# Shaping an antibody against a carrier domain

The target is a carrier domain-containing protein, or possibly one domain of it. Its site combines a helical surface, where hydrophobic side chains sit among acidic ones, with an adjoining proline-containing loop.

Target sequence: MPFQPEEVRETVLGIIQQLAPEPERFDSAKDLNLVNDLGFHSLALLELAFAIEDDFDLPPIDEETGRGIQTTEQVLEYVLGQLAEQDELVSP

Starting antibody Fv: VH: QVQLVQSGAEVKKPGASVKVSCKASGYTFDEYVMHWVRQAPGQGLEWMGRILPYSGRTKYAPRLQDRVTMTRDTSTSTVYMELSSLRSEDTAVYYCARSILGPHIPMEYWGQGTTVTVSS VL: DVVMTQSPLSLPVTLGQPASISCKSSQSLLRSDGKTYLNWFQQRPGQSPRRLIYEVSNRASGVPDRFSGSGSGTDFTLKISRVEAEDVGVYYCMQSTRKPLTFGQGTRLEIK

Predicted structure:
Amino acid sequence: MPFQPEEVRETVLGIIQQLAPEPERFDSAKDLNLVNDLGFHSLALLELAFAIEDDFDLPPIDEETGRGIQTTEQVLEYVLGQLAEQDELVSP
Amino acid sequence: QVQLVQSGAEVKKPGASVKVSCKASGYTFDEYVMHWVRQAPGQGLEWMGRILPYSGRTKYAPRLQDRVTMTRDTSTSTVYMELSSLRSEDTAVYYCARSILGPHIPMEYWGQGTTVTVSS
Amino acid sequence: DVVMTQSPLSLPVTLGQPASISCKSSQSLLRSDGKTYLNWFQQRPGQSPRRLIYEVSNRASGVPDRFSGSGSGTDFTLKISRVEAEDVGVYYCMQSTRKPLTFGQGTRLEIK
């Protein structure tokens, strides 16, 4: 079954909050920098990528695209775009 | 050398719980996924779930989701699998198996297995 | 769940002869990245499983070149070009394209 966009948002932000080295700074209402605001380092980013890929059955993200993803909303935008490309997202 | 050493055999009664350990060595524990797979006598392999050792985030097979819990202790490089409300069909050899993050090359190293026997 | 079906379930083979094991999946194992996450494992008597093949056709480290894998979509094959005594055991295919990870029921290879 296709995902609902709000369901995707909740899941993505929940994963980010769970994996963030500094989760106390997390605020789902703000677009936060993964490294500078939430303390993500290389290992935490690797687990974030895997968790996203695993929960949504997405292919591994390529390095160039991954480097361009720096904030919580950018992660969400990436996931929504991938799901839409695969016809796994309910249209707004 | 990568090594996965599991705890010893267990005999349990129906309704009890069992907790199996898997101690990892020879690699950076936080960088690899740990899976649990079981094999009933004379049967094939069943994936039970996996744990991400840095975060502790888990995913379980739907058939076992209500009864299985996986945890880890990063200070001892050890993962645990606990199965509750045991029944005779849970009699099996339980394996831990290490994988890289991702689906590409799963379960490249396996523990020696832990026999769990559930009998009245 | 993706169902993995192996045939044959029992495979008696004369030493030195080829062996072939079929594995069929209930769904395509092709992911959107263009890769197919079909794996083969060997379990010798009394031992833990050992990975033989990953991504359909890539041999794992230390696996002899008499083992080869092929296939696509839903149909896959493991071949042993010349069976040796040490090849006795059970062979499992496994898909890691979708969750839960699922194994075939196994093919028992034995020397006749």
């Amino acid at each position: 079954m296709p995902f609902q966009p709000e369901e995707v948002r909740e899941t993505v932000l929940g994963i980010i909050q769970q994996l963030a080295p500094e989760p106390e700074r997390f605020d789902s209402a703000k677009d936060l920098n993964l490294v500078n605001d939430l303390g993500f380092h290389s290992l935490a980013l690797l687990e974030l990528a895997f968790a996203i890929e695993d929960d949504f059955d997405l292919p591994p993200i390529d390095e160039e695209t991954g480097r361009g993803i720096q904030t919580t909303e950018q992660v969400l935008e990436y996931v929504l775009g991938q799901l839409a490309e695969q016809d796994e997202l309910v249209s707004p | 050398q990568v090594q996965l050493v599991q705890s010893g055999a267990e005999v349990k009664k129906p309704g009890a719980s069992v907790k199996v350990s898997c101690k990892a060595s020879g690699y950076t524990f936080d960088e690899y996924v740990m899976h649990w797979v079981r094999q009933a006598p004379g049967q094939g392999l069943e994936w039970m779930g996996r744990i991400l050792p840095y975060s502790g985030r888990t995913k379980y097979a739907p058939r076992l989701q209500d009864r299985v819990t996986m945890t880890r202790d990063t200070s001892t490089s050890t993962v645990y699998m606990e199965l509750s409300s045991l029944r005779s069909e849970d009699t099996a050899v339980y394996y831990c198996a290490r994988s890289i993050l991702g689906p590409h090359i799963p379960m490249e190293y396996w523990g020696q297995g832990t026999t769990v026997t559930v009998s009245s | 769940d993706v169902v993995m079906t192996q045939s044959p379930l029992s495979l008696p083979v004369t030493l030195g002869q080829p062996a072939s094991i079929s594995c069929k999946s209930s769904q395509s194992l092709l992911r959107s990245d263009g890769k197919t996450y079909l794996n083969w494992f060997q379990q010798r008597p009394g031992q833990s499983p050992r990975r033989l093949i990953y991504e359909v056709s890539n041999r794992a480290s230390g696996v002899p070149d008499r083992f080869s894998g092929s296939g696509s979509g839903t149909d896959f094959t493991l071949k042993i070009s010349r069976v040796e005594a040490e090849d006795v055991g059970v062979y499992y295919c496994m898909q890691s394209t979708r969750k839960p990870l699922t194994f075939g029921q196994g093919t028992r290879l034995e020397i006749k």

All structures and binding outcomes here are computer predictions, not measurements. Antibody residues are marked heavy or light and numbered sequentially along each chain; unmarked residues belong to the target.

At the start, CDR-H2 lies against the helical surface around E47 and F50, basic side chains pair with D54 and D55, and CDR-L1 meets the loop at P59 and P60. Each round mutates the current lead, meaning the best design so far.

## Round 1: L to K at heavy position 52

Heavy L52, in CDR-H2, rests against E47 and F50. The lysine variant is predicted to lose a great deal of affinity, so leucine stays. No reliable pose emerges, but burying a charge against F50 is probably costly, even with E47 nearby.

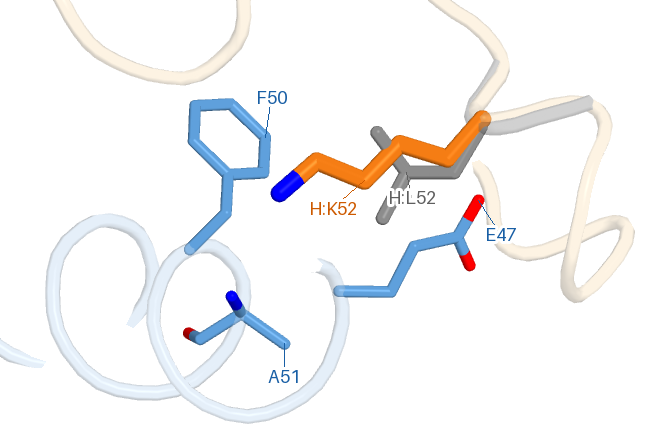
L to K at heavy position 52, overlaid on the earlier pose, with the old side chain gray, the new one orange and target E47, F50 and A51 blue. Each close-up shows one of several predicted models, with close polar atoms joined by dashes; the description keeps to bonds found in a majority of the models.

## Round 2: L to F at heavy position 52

The same leucine beside E47 and F50 becomes aromatic. With phenylalanine, the modelled complex seems about as tightly bound, and the current lead stands.

The ring touches E47 but not F50, while heavy P103 picks up F50 and D54. Gains and losses across the interface may roughly cancel.

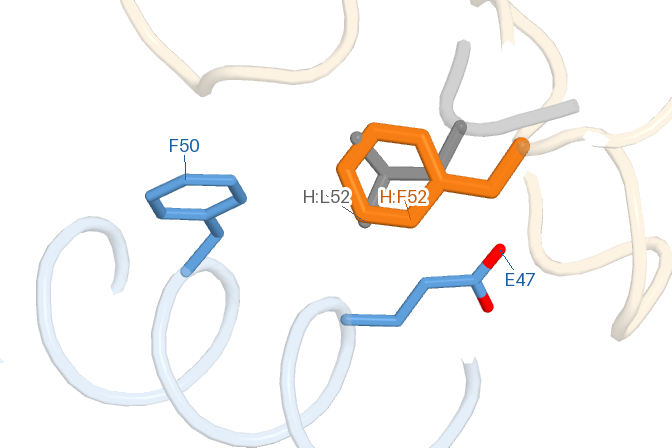
L to F at heavy position 52, with target E47 and F50.

## Round 3: L to I at heavy position 52

Isoleucine moves the branch point of the side chain that meets E47 and F50. This yields a binder expected to grip far less firmly than the current lead, and it is dropped.

With no trustworthy pose, the cause is uncertain. Branching next to the backbone may fit poorly, which would mean hydrophobicity alone is not enough here.

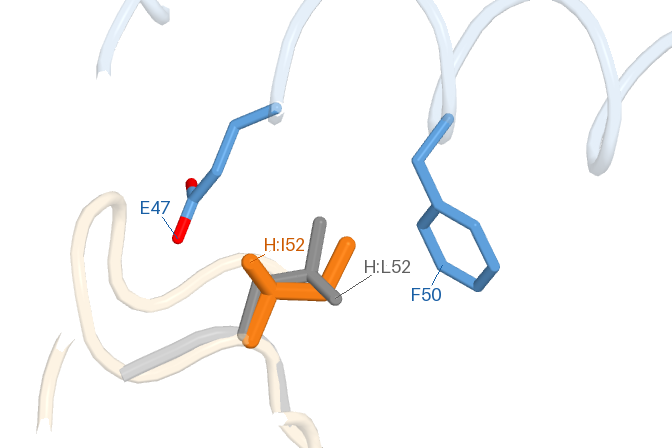
L to I at heavy position 52, overlaid on the earlier pose, with target E47 and F50.

## Round 4: D to L at heavy position 30 and R to Q at light position 31

Heavy D30, in CDR-H1, lies against L43, and light R31, in CDR-L1, hydrogen bonds to the L58 backbone. The predicted interaction gains greatly in strength, and this variant becomes the current lead.

Heavy L30 offers L43 a hydrophobic partner in place of a charge. Light Q31 touches P59 and hydrogen bonds to Q86 and the D57 backbone. Nearby, light S32 reaches Q86, while heavy R50 meets F50. Either mutation could plausibly help, and their contributions cannot be separated.

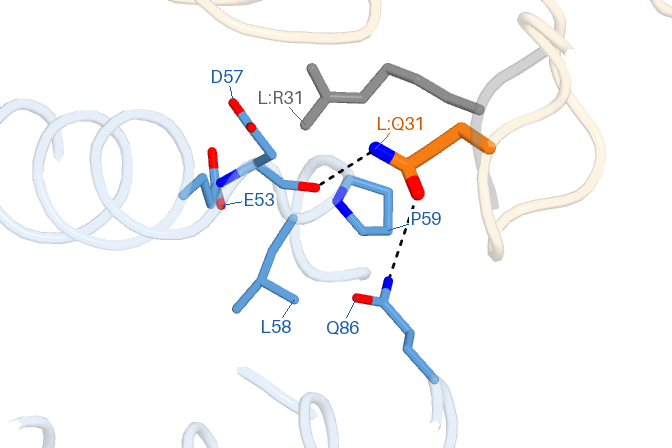
R to Q at light position 31, with target E53, D57, L58, P59 and Q86.

## Round 5: Y to K at light position 37

Light Y37, in CDR-L1, only grazes P60. The prediction places the lysine variant about level with the current lead, so tyrosine remains.

Lysine is just as peripheral. Some polar contacts disappear elsewhere and light K99 gains a bond to the D54 backbone, apparently with little net effect.

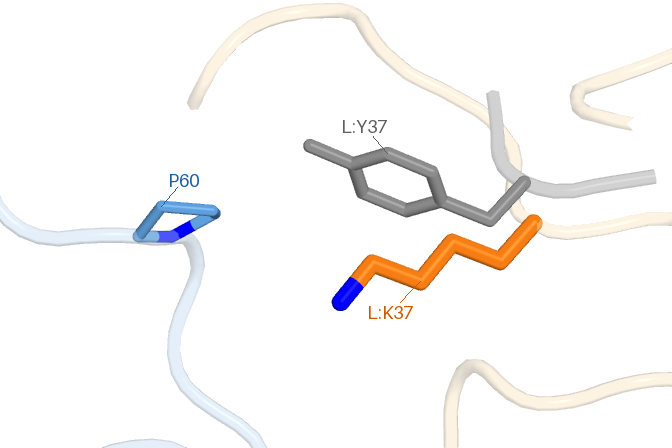
Y to K at light position 37, with target P60.

## Round 6: Y to L at heavy position 54

Heavy Y54, in CDR-H2, hydrogen bonds to H41, lies against H41, L43, A44 and E47, and makes a backbone hydrogen bond to E47. Following the change to leucine, predicted binding is enhanced, and the mutation is kept.

Leucine gives up H41 but retains the rest. A compact aliphatic group may suit L43 and A44 better, and the bond to H41 appears dispensable.

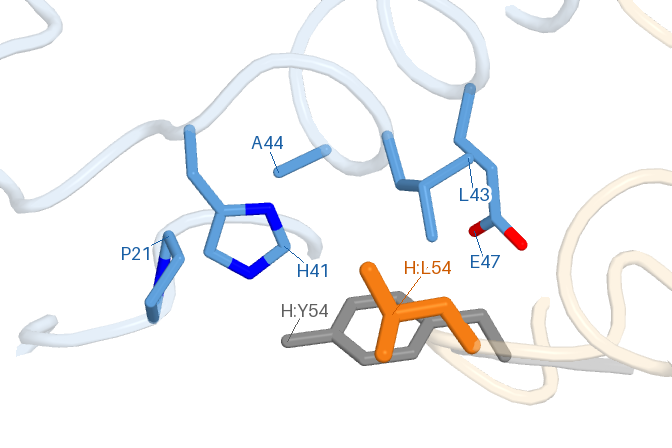
Y to L at heavy position 54, with target P21, H41, L43, A44 and E47.

## Round 7: L to Y at heavy position 52

Heavy L52 still contacts E47 and F50 in the updated lead. The tyrosine variant loses predicted affinity and is set aside.

Like phenylalanine, tyrosine keeps only E47. Heavy V33 and heavy R50 also lose F50, and heavy L54 loses its backbone bond. The extra hydroxyl may be hard to accommodate, although phenylalanine was tested in an earlier background.

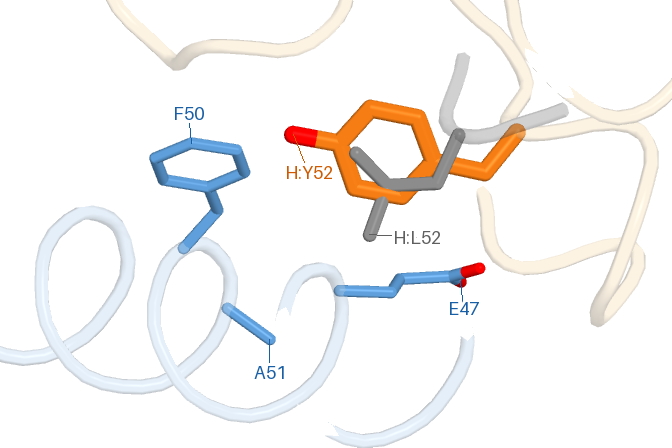
L to Y at heavy position 52, with target E47, F50 and A51.

## Round 8: S to F at heavy position 55 and D to Y at light position 33

Heavy S55, in CDR-H2, touches L19 and hydrogen bonds to E47 through both side chain and backbone. Light D33, in CDR-L1, rests on P59. With both made aromatic, the modelled complex seems much more loosely bound, and neither mutation is kept.

Heavy F55 reaches A44 but lacks the hydroxyl that bonds to E47, and heavy R57 loses its packing against I15 and Q18. Light Y33 leaves P59 for D62 and the P60 backbone. Added bulk at either position could be responsible.

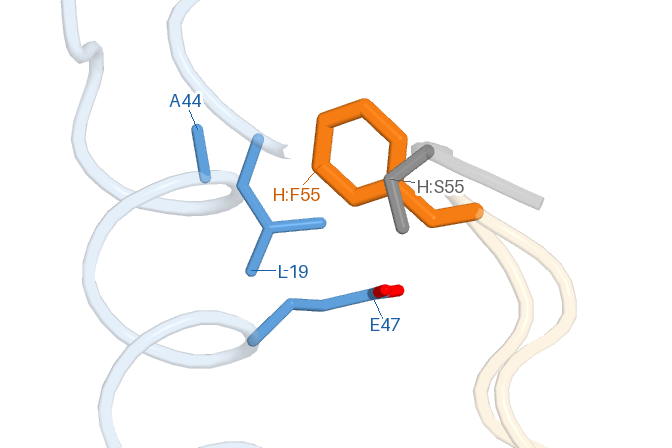
S to F at heavy position 55, with target L19, A44 and E47.

## Round 9: L to W at heavy position 101

Heavy L101, in CDR-H3, sits against L46, E47 and F50. Tryptophan yields a binder predicted to grip less firmly than the current lead, so leucine is retained.

The indole keeps E47 and F50 but loses L46. Heavy L54 also loses its backbone bond and heavy S55 its contact with L19, suggesting that the large ring disturbs how CDR-H2 sits.

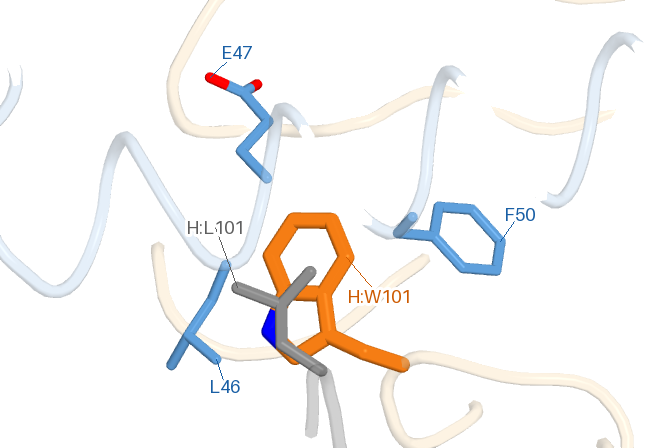
L to W at heavy position 101, with target L46, E47 and F50.

## Round 10: K to Y at light position 99

Light K99, in CDR-L3, forms salt bridges with D54 and D57 and a backbone hydrogen bond to D57. The tyrosine variant's computed interaction loses strength against the current lead, and lysine stays.

Tyrosine hardly reaches either aspartate. The likely cost is the missing positive charge beside this acidic pair.

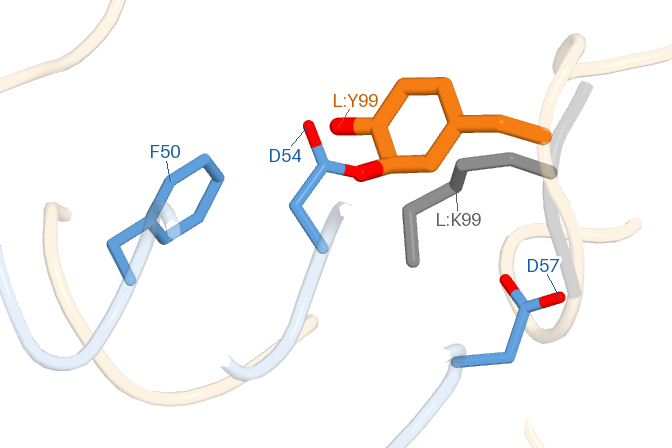
K to Y at light position 99, with target F50, D54 and D57.

## Round 11: E to D at heavy position 108

Heavy E108, in CDR-H3, has no persistent contact with the target. The prediction places the shorter aspartate above the current lead, and it is carried forward.

Aspartate makes no lasting contact either, but heavy H104 now meets E53, while light K99 loses its salt bridge to D57. An indirect effect on the shape of CDR-H3 is possible, though the contacts do not settle it.

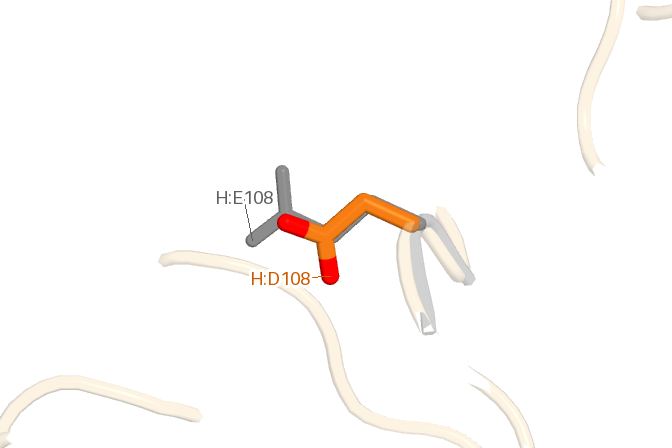
E to D at heavy position 108, with no target residue close enough to draw.

## Round 12: D to P at light position 33

Light D33 lies against P59. Following its replacement by proline, predicted binding is reduced, and the current lead is unchanged.

Proline only brushes P59, heavy H104 loses that residue, and heavy K59 loses D54 and D55. Proline's constrained backbone may reshape CDR-L1 and shift how the antibody sits.

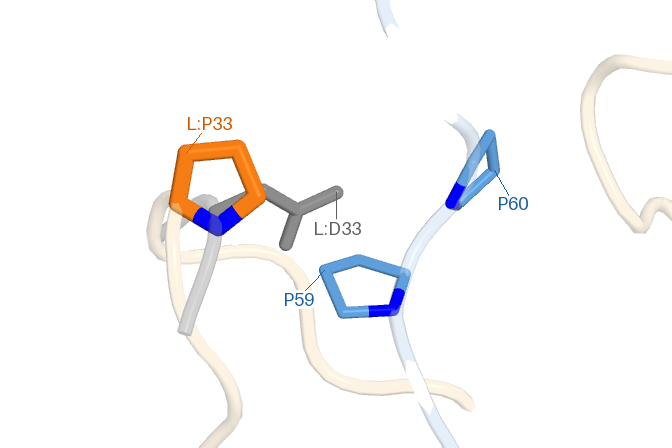
D to P at light position 33, with target P59 and P60.

## Round 13: E to M at heavy position 31

Heavy E31, in CDR-H1, makes only glancing contact with L43. The methionine variant is predicted to keep roughly the same affinity and is not adopted.

Methionine engages L43 no better. A hydrophobic side chain probably offers little when it remains at the rim.

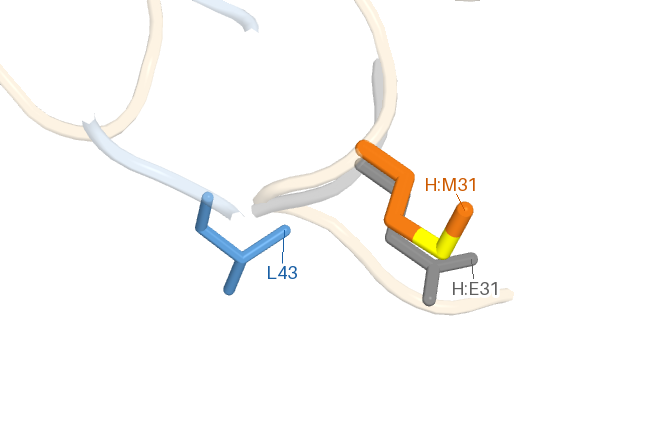
E to M at heavy position 31, with target L43.

## Round 14: S to L at light position 32 and D to Y at light position 33

In CDR-L1, light S32 touches and hydrogen bonds to Q86, while light D33 contacts P59. With both mutations, the modelled complex seems far more loosely bound, and the pair is discarded.

Both positions lose their partners: light L32 skims E85, and light Y33 lies against it and forms a hydrogen bond. Heavy H104 also loses P59 and its bond to E53. The larger side chains may displace the antibody from the target's loop.

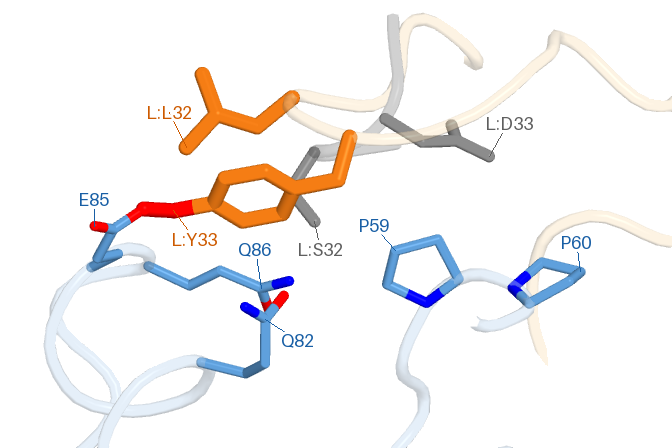
S to L at light position 32 and D to Y at light position 33, with target P59, P60, Q82, E85 and Q86.

## Round 15: S to L at light position 32

Light S32, the partner of Q86, now changes alone. Leucine yields a binder expected to grip about as firmly as the current lead, which keeps its serine.

Leucine spreads across P59, Q82, E85 and Q86, but the hydrogen bonds to Q86 from this position and light Q31 are gone, perhaps an even trade. This points to light Y33, alone or combined with the leucine, as the problem in round 14. It may also account for round 8, leaving the effect of heavy F55 unresolved.

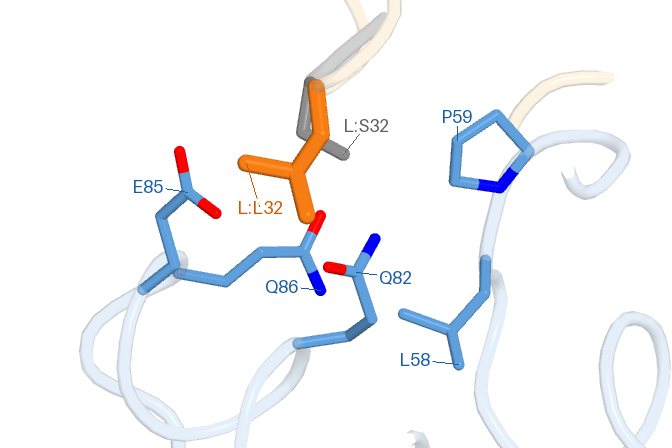
S to L at light position 32, with target L58, P59, Q82, E85 and Q86.

## Round 16: R to F at light position 98

Light R98, in CDR-L3, leans on D57 without a salt bridge. The phenylalanine variant's predicted interaction keeps about the strength of the current lead, so arginine remains.

Phenylalanine leans on D57 too, suggesting that charge matters less here than at light position 99.

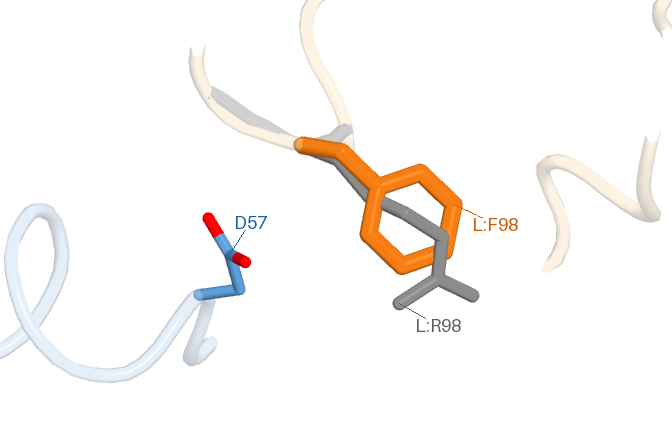
R to F at light position 98, with target D57.

## The resulting design

The best design is the lead from round 11, predicted to bind far better than the start, with a confidently modelled interface. It carries D to L at heavy position 30, Y to L at heavy position 54, E to D at heavy position 108 and R to Q at light position 31.

Final sequence: VH: QVQLVQSGAEVKKPGASVKVSCKASGYTFLEYVMHWVRQAPGQGLEWMGRILPLSGRTKYAPRLQDRVTMTRDTSTSTVYMELSSLRSEDTAVYYCARSILGPHIPMDYWGQGTTVTVSS VL: DVVMTQSPLSLPVTLGQPASISCKSSQSLLQSDGKTYLNWFQQRPGQSPRRLIYEVSNRASGVPDRFSGSGSGTDFTLKISRVEAEDVGVYYCMQSTRKPLTFGQGTRLEIK

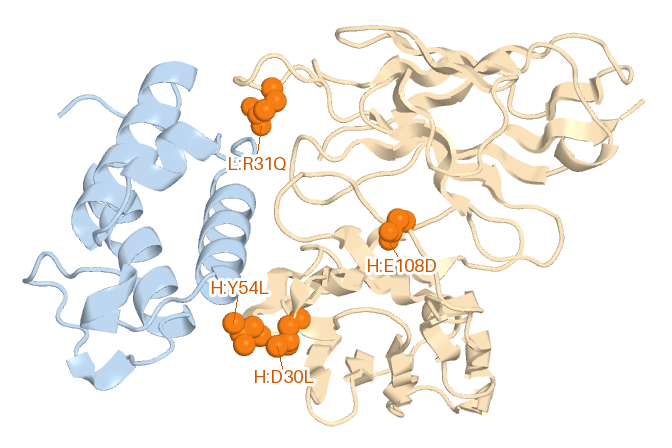
The whole final complex, with the target pale blue, the antibody pale orange and the side chains that differ from the start as orange spheres.

## What this target wants from a binder

On the helical surface from L43 to F50, the predictions favor medium-sized hydrophobic side chains: leucine at heavy positions 52, 54 and 101. They also favor leucine at heavy position 30 together with glutamine at light position 31, which bonds to the loop and Q86.

Along the acidic stretch, they favor a positive charge at light position 99. Heavy R50, R57 and K59 also form salt bridges with D54 or D55, though none is varied here. Aspartate is preferred at light position 33, beside P59, and at heavy position 108, where it seems to act indirectly.

The predictions argue against lysine, isoleucine or tyrosine at heavy position 52, tryptophan at heavy position 101, tyrosine at light position 99, and proline or probably tyrosine at light position 33. The mutations tried alone at heavy position 31 and light positions 32, 37 and 98 change little. Overall, they favor side chains that match the local shape and charge over those that simply add bulk.